A phenylalanine in a loop of the target, ribulose-phosphate 3-epimerase from Streptococcus, marked one end of the site. From there the surface ran past several histidines to a β-strand and a nonpolar helix face. All structures and outcomes here are model predictions, and real binding could differ.

Target sequence: MSNNKIAPSILAADYANFASELKRIEETSAEYVHIDIMDGQFVPNITFGADVVASMRKHSKLVFDCHLMVVNPERFVDAFAQAGADIMTIHAESTLHIHGALQKLKKLA

Starting binder sequence: MKLIITRREDDDLIVFWVSKDGELRTAVFDLSKYPDDSATMITADGSTVSIPKDEFGLYSATVFDN

This is the structural model for those sequences.
């Protein structure tokens, strides 16, 4: 019996078919899904935002592990929380306003 | 909802979060010991911290409180 916590990424998924992609992950032993949020500024790619995550939330019971690779991510923490993110990782290097990011950490506790 | 902040300093990845009991926690990974893709640490309070690496060489972190 394995308690392995696996978080398959939906980065390579068919973005026109998130609901079926999430169902495929739920048919495995995975309890988490890794969701990469990219803005084309912190990293040289753009994926999708909080409205897409909110739509995904309607189709899944998985733990949503959101990785925000965006500049000044403190601006989006509340939006992704409201969209249904369960875990959110941000990079200290991506903000000029580290105080605001630390305040978000304490506030969400 | 759990917010996690990561900070990279040379070969150290520093992970910050607030635990279920409201305490600020940190974990420090020596990335020179984990050259491939991911590492896992069990903290003193029994939480598991996993640091998967993405295609851009950036680390996220997942904290499993238990």
């Amino acid at each position: 019996m394995s308690n392995n916590k696996i978080a398959p990424s939906i980065l390579a998924a068919d973005y026109a078919n998130f609901a079926s992609e999430l169902k495929r992950i739920e048919e495995t032993s995975a309890e988490y899904v890794h969701i990469d949020i990219m803005d084309g500024q912190f990293v040289p790619n753009i994926t999708f935002g909080a409205d897409v995550v909110a739509s995904m939330r309607k189709h899944s019971k998985l733990v949503f592990d959101c990785h925000l690779m965006v500049v000044n991510p403190e601006r989006f923490v509340d939006a992704f929380a409201q969209a249904g993110a369960d875990i959110m990782t941000i990079h200290a290097e991506s903000t000029l306003h580290i105080h605001g990011a630390l305040q978000k950490l304490k506030k969400l506790a | 909802m759990k917010l996690i902040i990561t900070r990279r300093e040379d070969d150290d990845l520093i992970v910050f979060w607030v635990s279920k009991d409201g305490e600020l926690r940190t974990a420090v990974f020596d990335l020179s010991k984990y050259p491939d893709d991911s590492a896992t640490m069990i903290t003193a309070d029994g939480s598991t911290v996993s640091i998967p690496k993405d295609e851009f060489g950036l680390y996220s972190a997942t904290v499993f409180d238990n």

The binder's first strand paired with the target's backbone from Asp86 to Ala92, laying binder Leu3 and Ile5 against the helix around target Leu105. Binder residues 56 to 64 ran from the target's Phe42 loop to its Tyr32.

The first variant changed Phe56 to Tyr and Phe64 to Glu, and it scored above the starting design. In the binder's loop, Tyr56 kept the old contacts with target Met38, Val43 and Pro44. On the last strand, Glu64 replaced packing against target Lys5 and Tyr32 with a hydrogen bond to Tyr32, plausibly a better use of polar surroundings. Both substitutions were carried forward.

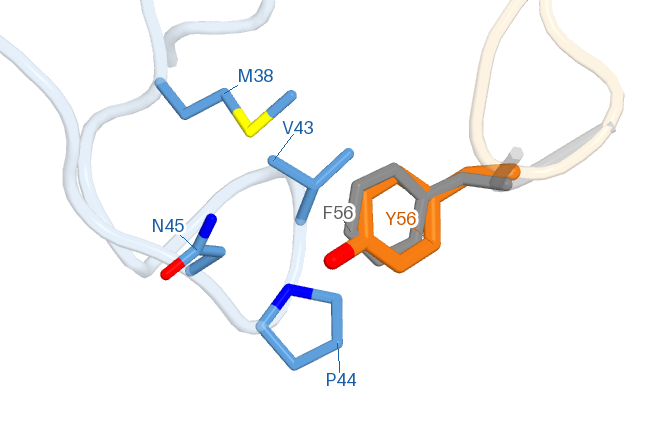
Phe56 to Tyr beside target Met38, Val43 and Pro44, with the old side chain gray, the new one orange and target residues blue. In every panel, a dashed line is a polar contact in that particular model; the description keeps to bonds found in a majority of the models.

Leu58 to Phe with Thr62 to Trp, both on the last strand, ranked worse than the best design so far. Phe58 added target Val43 to the leucine's partners, Phe42, Met69 and His91, while Trp62 left Ile87 for Lys5, Ala7 and Asp65. Binder Asp54 lost its hold on target His34, so the extra bulk may have displaced neighboring residues.

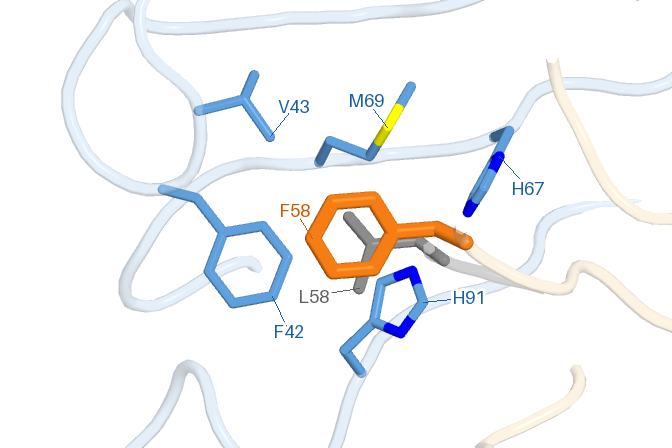
Leu58 to Phe among target Phe42, Met69 and His91.

On its own, Leu58 to Met was predicted to weaken binding. Methionine reached the same target residues, but binder Asp54 again lost target His34. Compact, branched leucine probably fitted this spot better than a flexible chain.

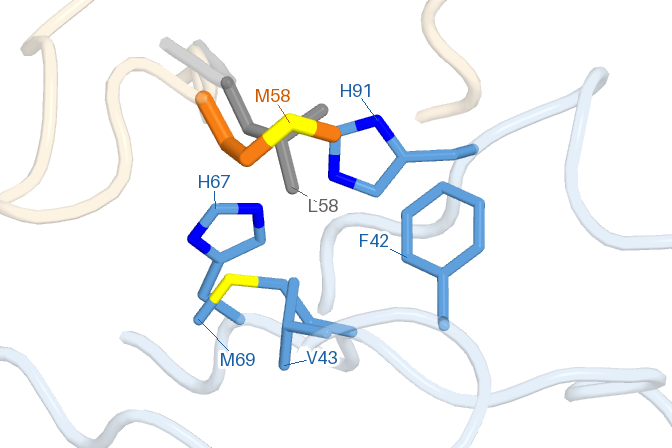
Leu58 to Met near target Phe42, Met69 and His91.

A variant combining Ile5 to Val, Tyr56 to Ser and Ala61 to Leu scored far below the best design so far. The model could not place it reliably, so its contacts are unknown. It trimmed side chains at both the target's helix and its loop, and enlarged a residue whose backbone had bonded to target Thr89. Any of these could have contributed.

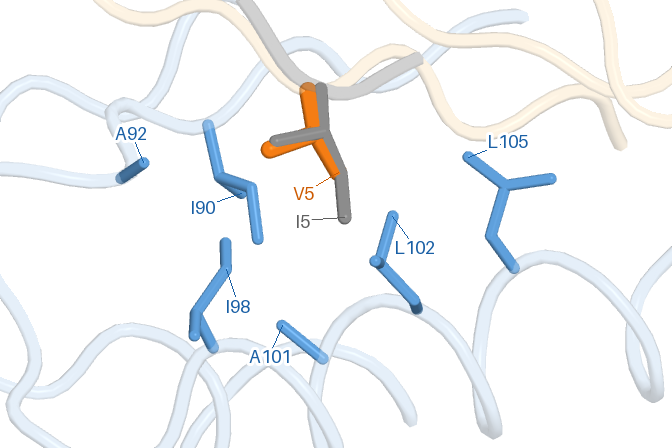
Ile5 to Val near target Ile90, Ala92 and Leu105.

Ile4 to Trp, Leu58 to Met and Ser60 to Ala together ranked far worse. Trp4 kept the strand pairing and touched target Ile87, Met58 kept the leucine's partners, and Ala60 still lay against target His67 and Thr89. However, binder Leu3 lost target Val77 and binder Asp54 lost His34. The drop exceeded that for Met58 alone, suggesting a further cost from one or both of the others.

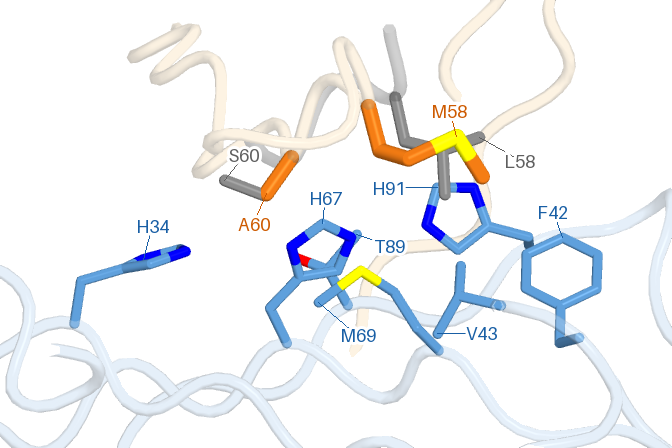
Leu58 to Met and Ser60 to Ala near target Phe42, His67, Thr89 and His91.

Changing Ile5 to Trp and Phe16 to Met was predicted to destabilize the complex. Trp5 retained target Ile90 and Ala92 but lost Ala101 and Leu105, as though the ring could not fit between strand and helix. Position 16, on the binder's second strand, only grazed the helix with either side chain.

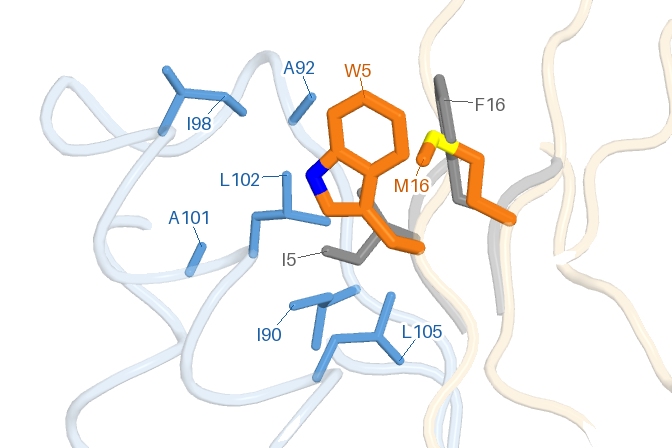
Ile5 to Trp and Phe16 to Met near target Ile90, Ala101 and Leu105.

Tyr56 to Phe, paired with Ser60 to Pro, scored below the best design so far. Phe56 gave up target Val43 and Pro44 for Met69, Pro60 exchanged Thr89 for His34, and binder Asp54 lost its histidine contacts. Proline lacks a backbone NH and suits strands poorly, so it may have distorted this stretch.

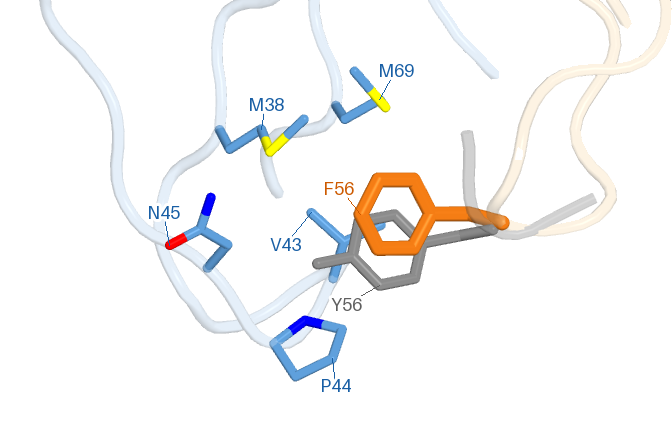
Tyr56 to Phe near target Met38, Val43, Pro44 and Met69.

Pro52 to Arg, on the binder's fifth strand, was predicted to strengthen binding. The proline had made no consistent contact, whereas arginine hydrogen-bonded to the backbone of target Ala7 and lay against His34. Its length apparently brought a hydrogen-bond donor within reach of unused surface. The substitution was kept.

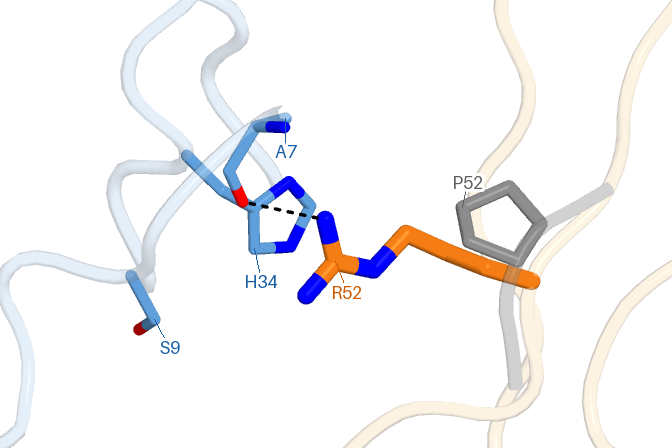
Pro52 to Arg beside target Ala7, Ser9 and His34.

On the same strand, Ser50 to Thr left the ranking essentially unchanged and was not adopted. Neither side chain engaged the target steadily.

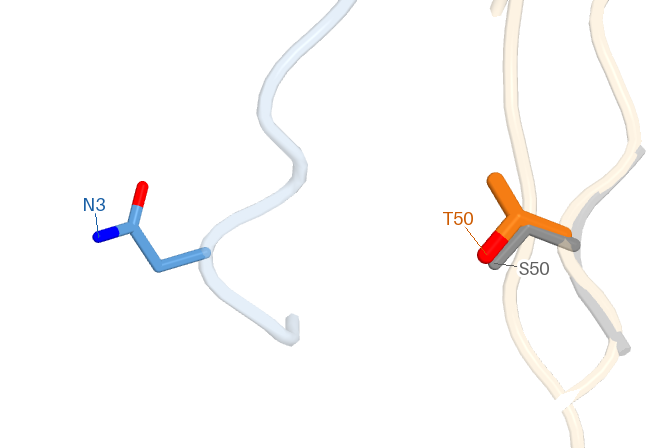
Ser50 to Thr near target Asn3.

The variant with Ile5 to Val and Thr6 to Asn ranked worse. The shorter Val5 no longer reached target Ala101 or Leu102. Asn6 preserved the strand pairing and touched target Thr89, but lacked threonine's hydrogen bond to His91, and binder Asp54 lost its bonds to His34 and His67. Either substitution could have loosened the fit.

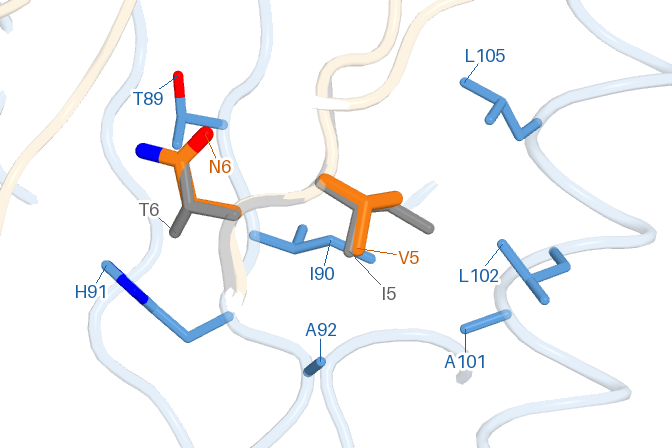
Ile5 to Val and Thr6 to Asn near target Ile90, His91 and Ala101.

Tyr56 to Leu was predicted to destabilize the complex. Leucine held target Met38 and Val43 but missed Pro44, and binder Asp54 and Glu55 lost some packing. A flat aromatic ring probably covered this proline-containing loop better.

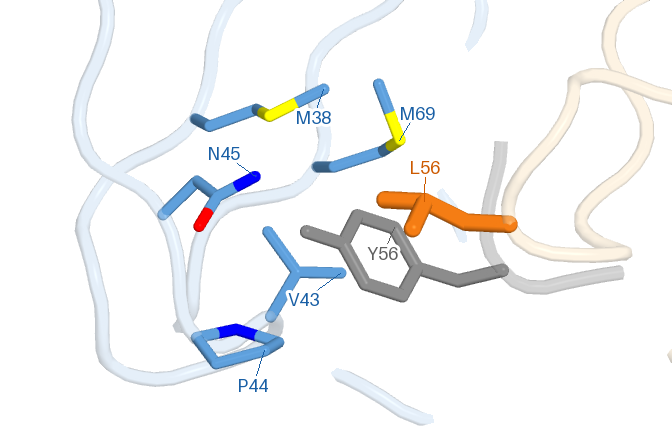
Tyr56 to Leu beside target Met38, Val43 and Pro44.

With Lys2 to Glu and Ile4 to Arg, the binder scored below the best design so far. Both positions kept their backbone bonds to the target strand. Binder Glu64 gained a salt bridge with target Lys5, while binder Leu3 lost Val77. These contacts explain little, though an acid near target Asp86, or the loss of strand-favoring isoleucine, may have hurt.

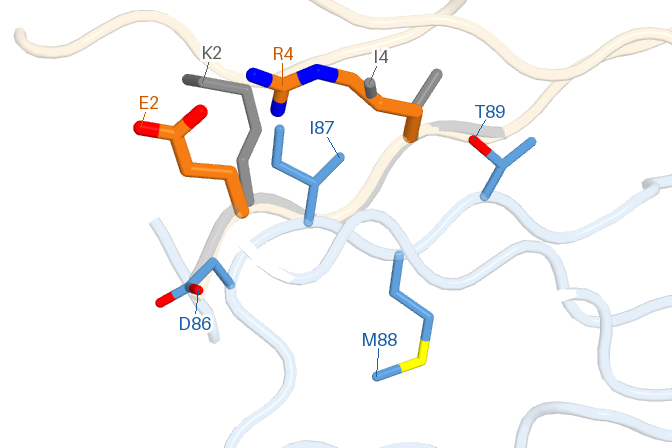
Lys2 to Glu and Ile4 to Arg along target Asp86, Ile87, Met88 and Thr89.

Tyr56 to Phe by itself ranked about the same, and tyrosine stayed. The ring covered target Met38, Val43 and Pro44 as before and also touched Asn45. The hydroxyl thus seemed dispensable, which pointed to Glu64 in the first variant's gain and to Pro60 in the earlier loss.

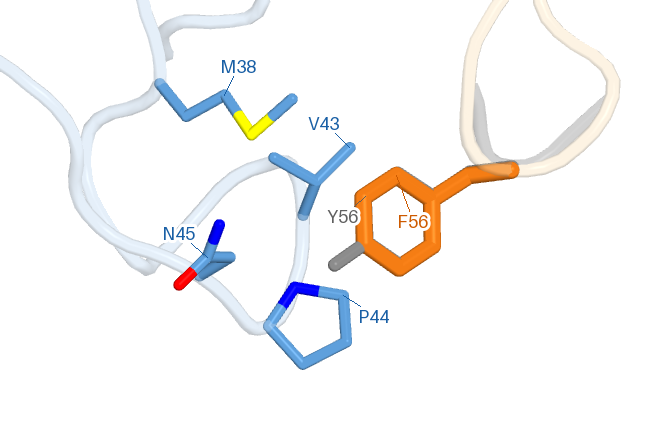
Tyr56 to Phe against target Met38, Val43, Pro44 and Asn45.

Met1 to Ser, Leu3 to Arg and Arg7 to Phe were together predicted to weaken binding greatly. No dependable binding arrangement emerged. Leu3 had sat among target Val77, Met88, Ile90, Lys104, Leu105 and Leu108, and a charge in that largely nonpolar pocket is a likely culprit, although it was never tested alone.

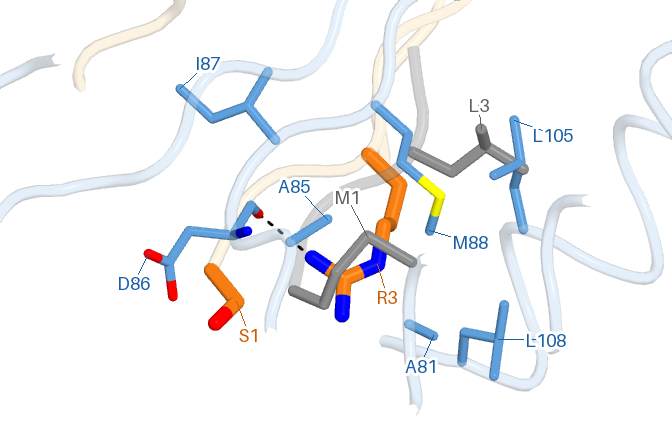
Met1 to Ser and Leu3 to Arg near target Ala81, Met88, Leu105 and Leu108.

A variant carrying Met1 to Lys, Lys2 to Arg and Trp17 to Tyr ranked better. At the binder's N-terminus, Lys1 gave up much of methionine's packing but hydrogen-bonded to the backbone of target Ala81 and Ala85, where a helix runs into a loop. Carbonyls at a helix end often suit a positive group. Arg2 kept the strand pairing, Tyr17 stayed peripheral, and binder Leu24 gained contact with target Leu105. All three were carried forward, their separate contributions unresolved.

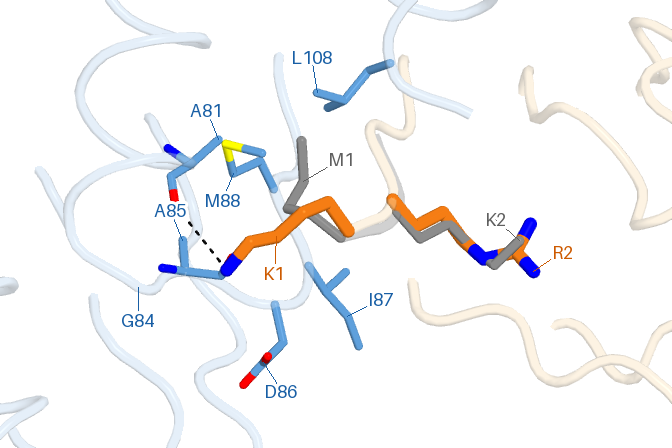
Met1 to Lys and Lys2 to Arg near target Ala81, Ala85 and Asp86.

Val28 to Glu, on the binder's third strand, scored level with the best design so far and was not kept. The position had no regular partner on the target before or after.

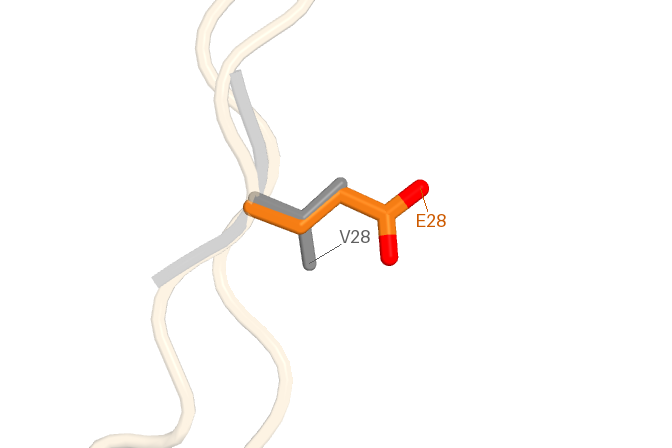
Val28 to Glu, with no target residue near enough to draw.

Combining Phe16 to Glu, Asp54 to Glu and Leu58 to Thr was predicted to destabilize the complex severely. Glu54 kept the hydrogen bond to target His34, lost the one to His67, and remained near the like-charged Asp36. The smaller Thr58 lost target Phe42, and Glu16 set a charge at the fringe of Leu102 and Leu105. The damage may have been cumulative.

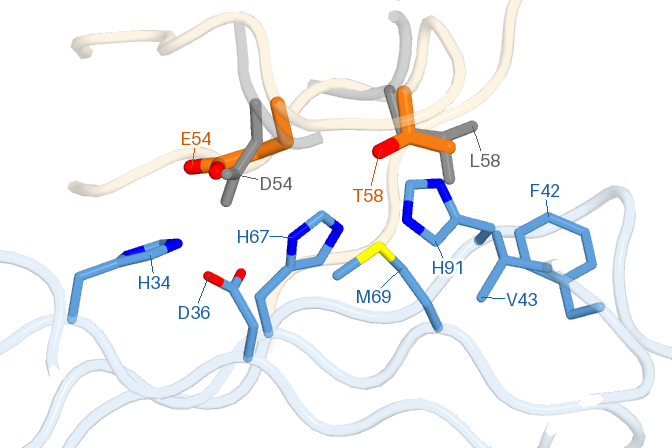
Asp54 to Glu and Leu58 to Thr near target His34, Asp36, Phe42 and His67.

Leu3 to Thr with Ile4 to Val ranked worse. Thr3 reached only target Ile90 and Leu105, presumably leaving the pocket underfilled, while Val4 maintained the strand pairing and touched Thr89. Binder Lys1 traded its bond to target Ala81 for a salt bridge with Asp86, and binder Leu24 lost Leu105.

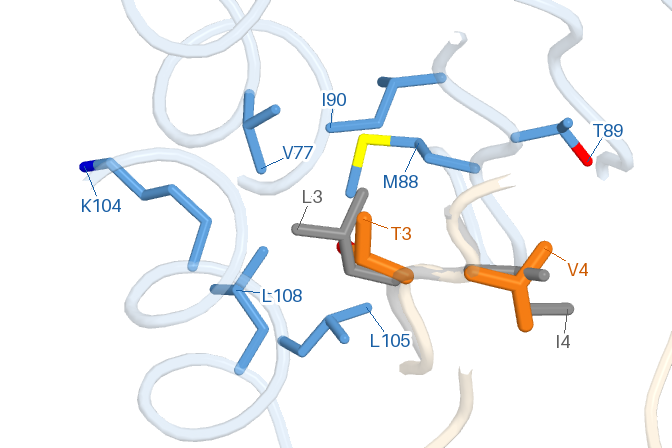
Leu3 to Thr and Ile4 to Val near target Val77, Met88, Ile90 and Leu105.

Glu55 to Ala made no appreciable difference to predicted binding and was not retained. The glutamate had leaned on target Leu11 and Met38 while lying close to Asp36, whereas alanine only brushed Met38 and Met69. Lost packing and relieved repulsion may have cancelled.

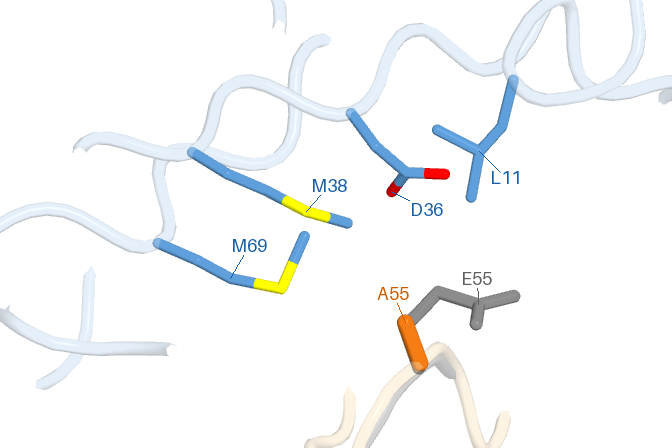
Glu55 to Ala near target Leu11, Asp36 and Met38.

The best design overall carried Met1 to Lys, Lys2 to Arg, Trp17 to Tyr, Pro52 to Arg, Phe56 to Tyr and Phe64 to Glu. It ranked far better than the starting design, and its interface was predicted with confidence.

Final binder sequence: KRLIITRREDDDLIVFYVSKDGELRTAVFDLSKYPDDSATMITADGSTVSIRKDEYGLYSATVEDN

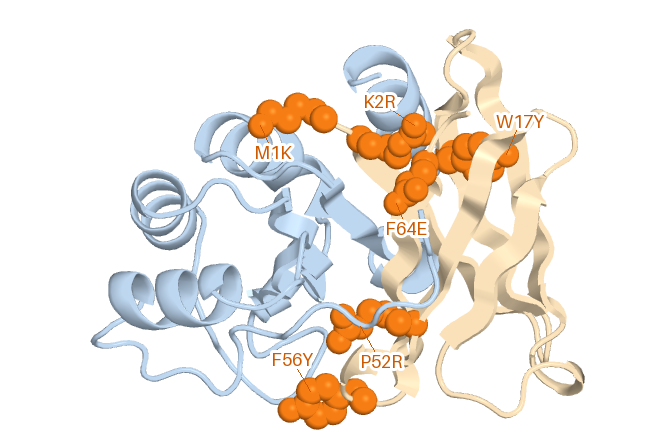
The final complex, with the target pale blue, the binder pale orange and side chains that differ from the start as orange spheres.

For this target, the predictions favored a first strand paired with target Asp86 to Ala92, with Leu3 and Ile5 filling the nonpolar space beside the helix and Thr6 bonding to target His91. At the target's Phe42 loop, they favored an aromatic ring at binder position 56 and leucine at 58. Around that core, the best design used polar side chains: Arg52 reaching target Ala7, Asp54 bridging His34 and His67, Glu64 meeting Tyr32, and Lys1 bonding to the backbone near Ala81. The evidence for several of these came only from combined substitutions. On the same footing, the predictions argued against polar residues at binder position 3, smaller or much bulkier ones at 5, replacing Leu58, losing the ring at 56, and proline at 60.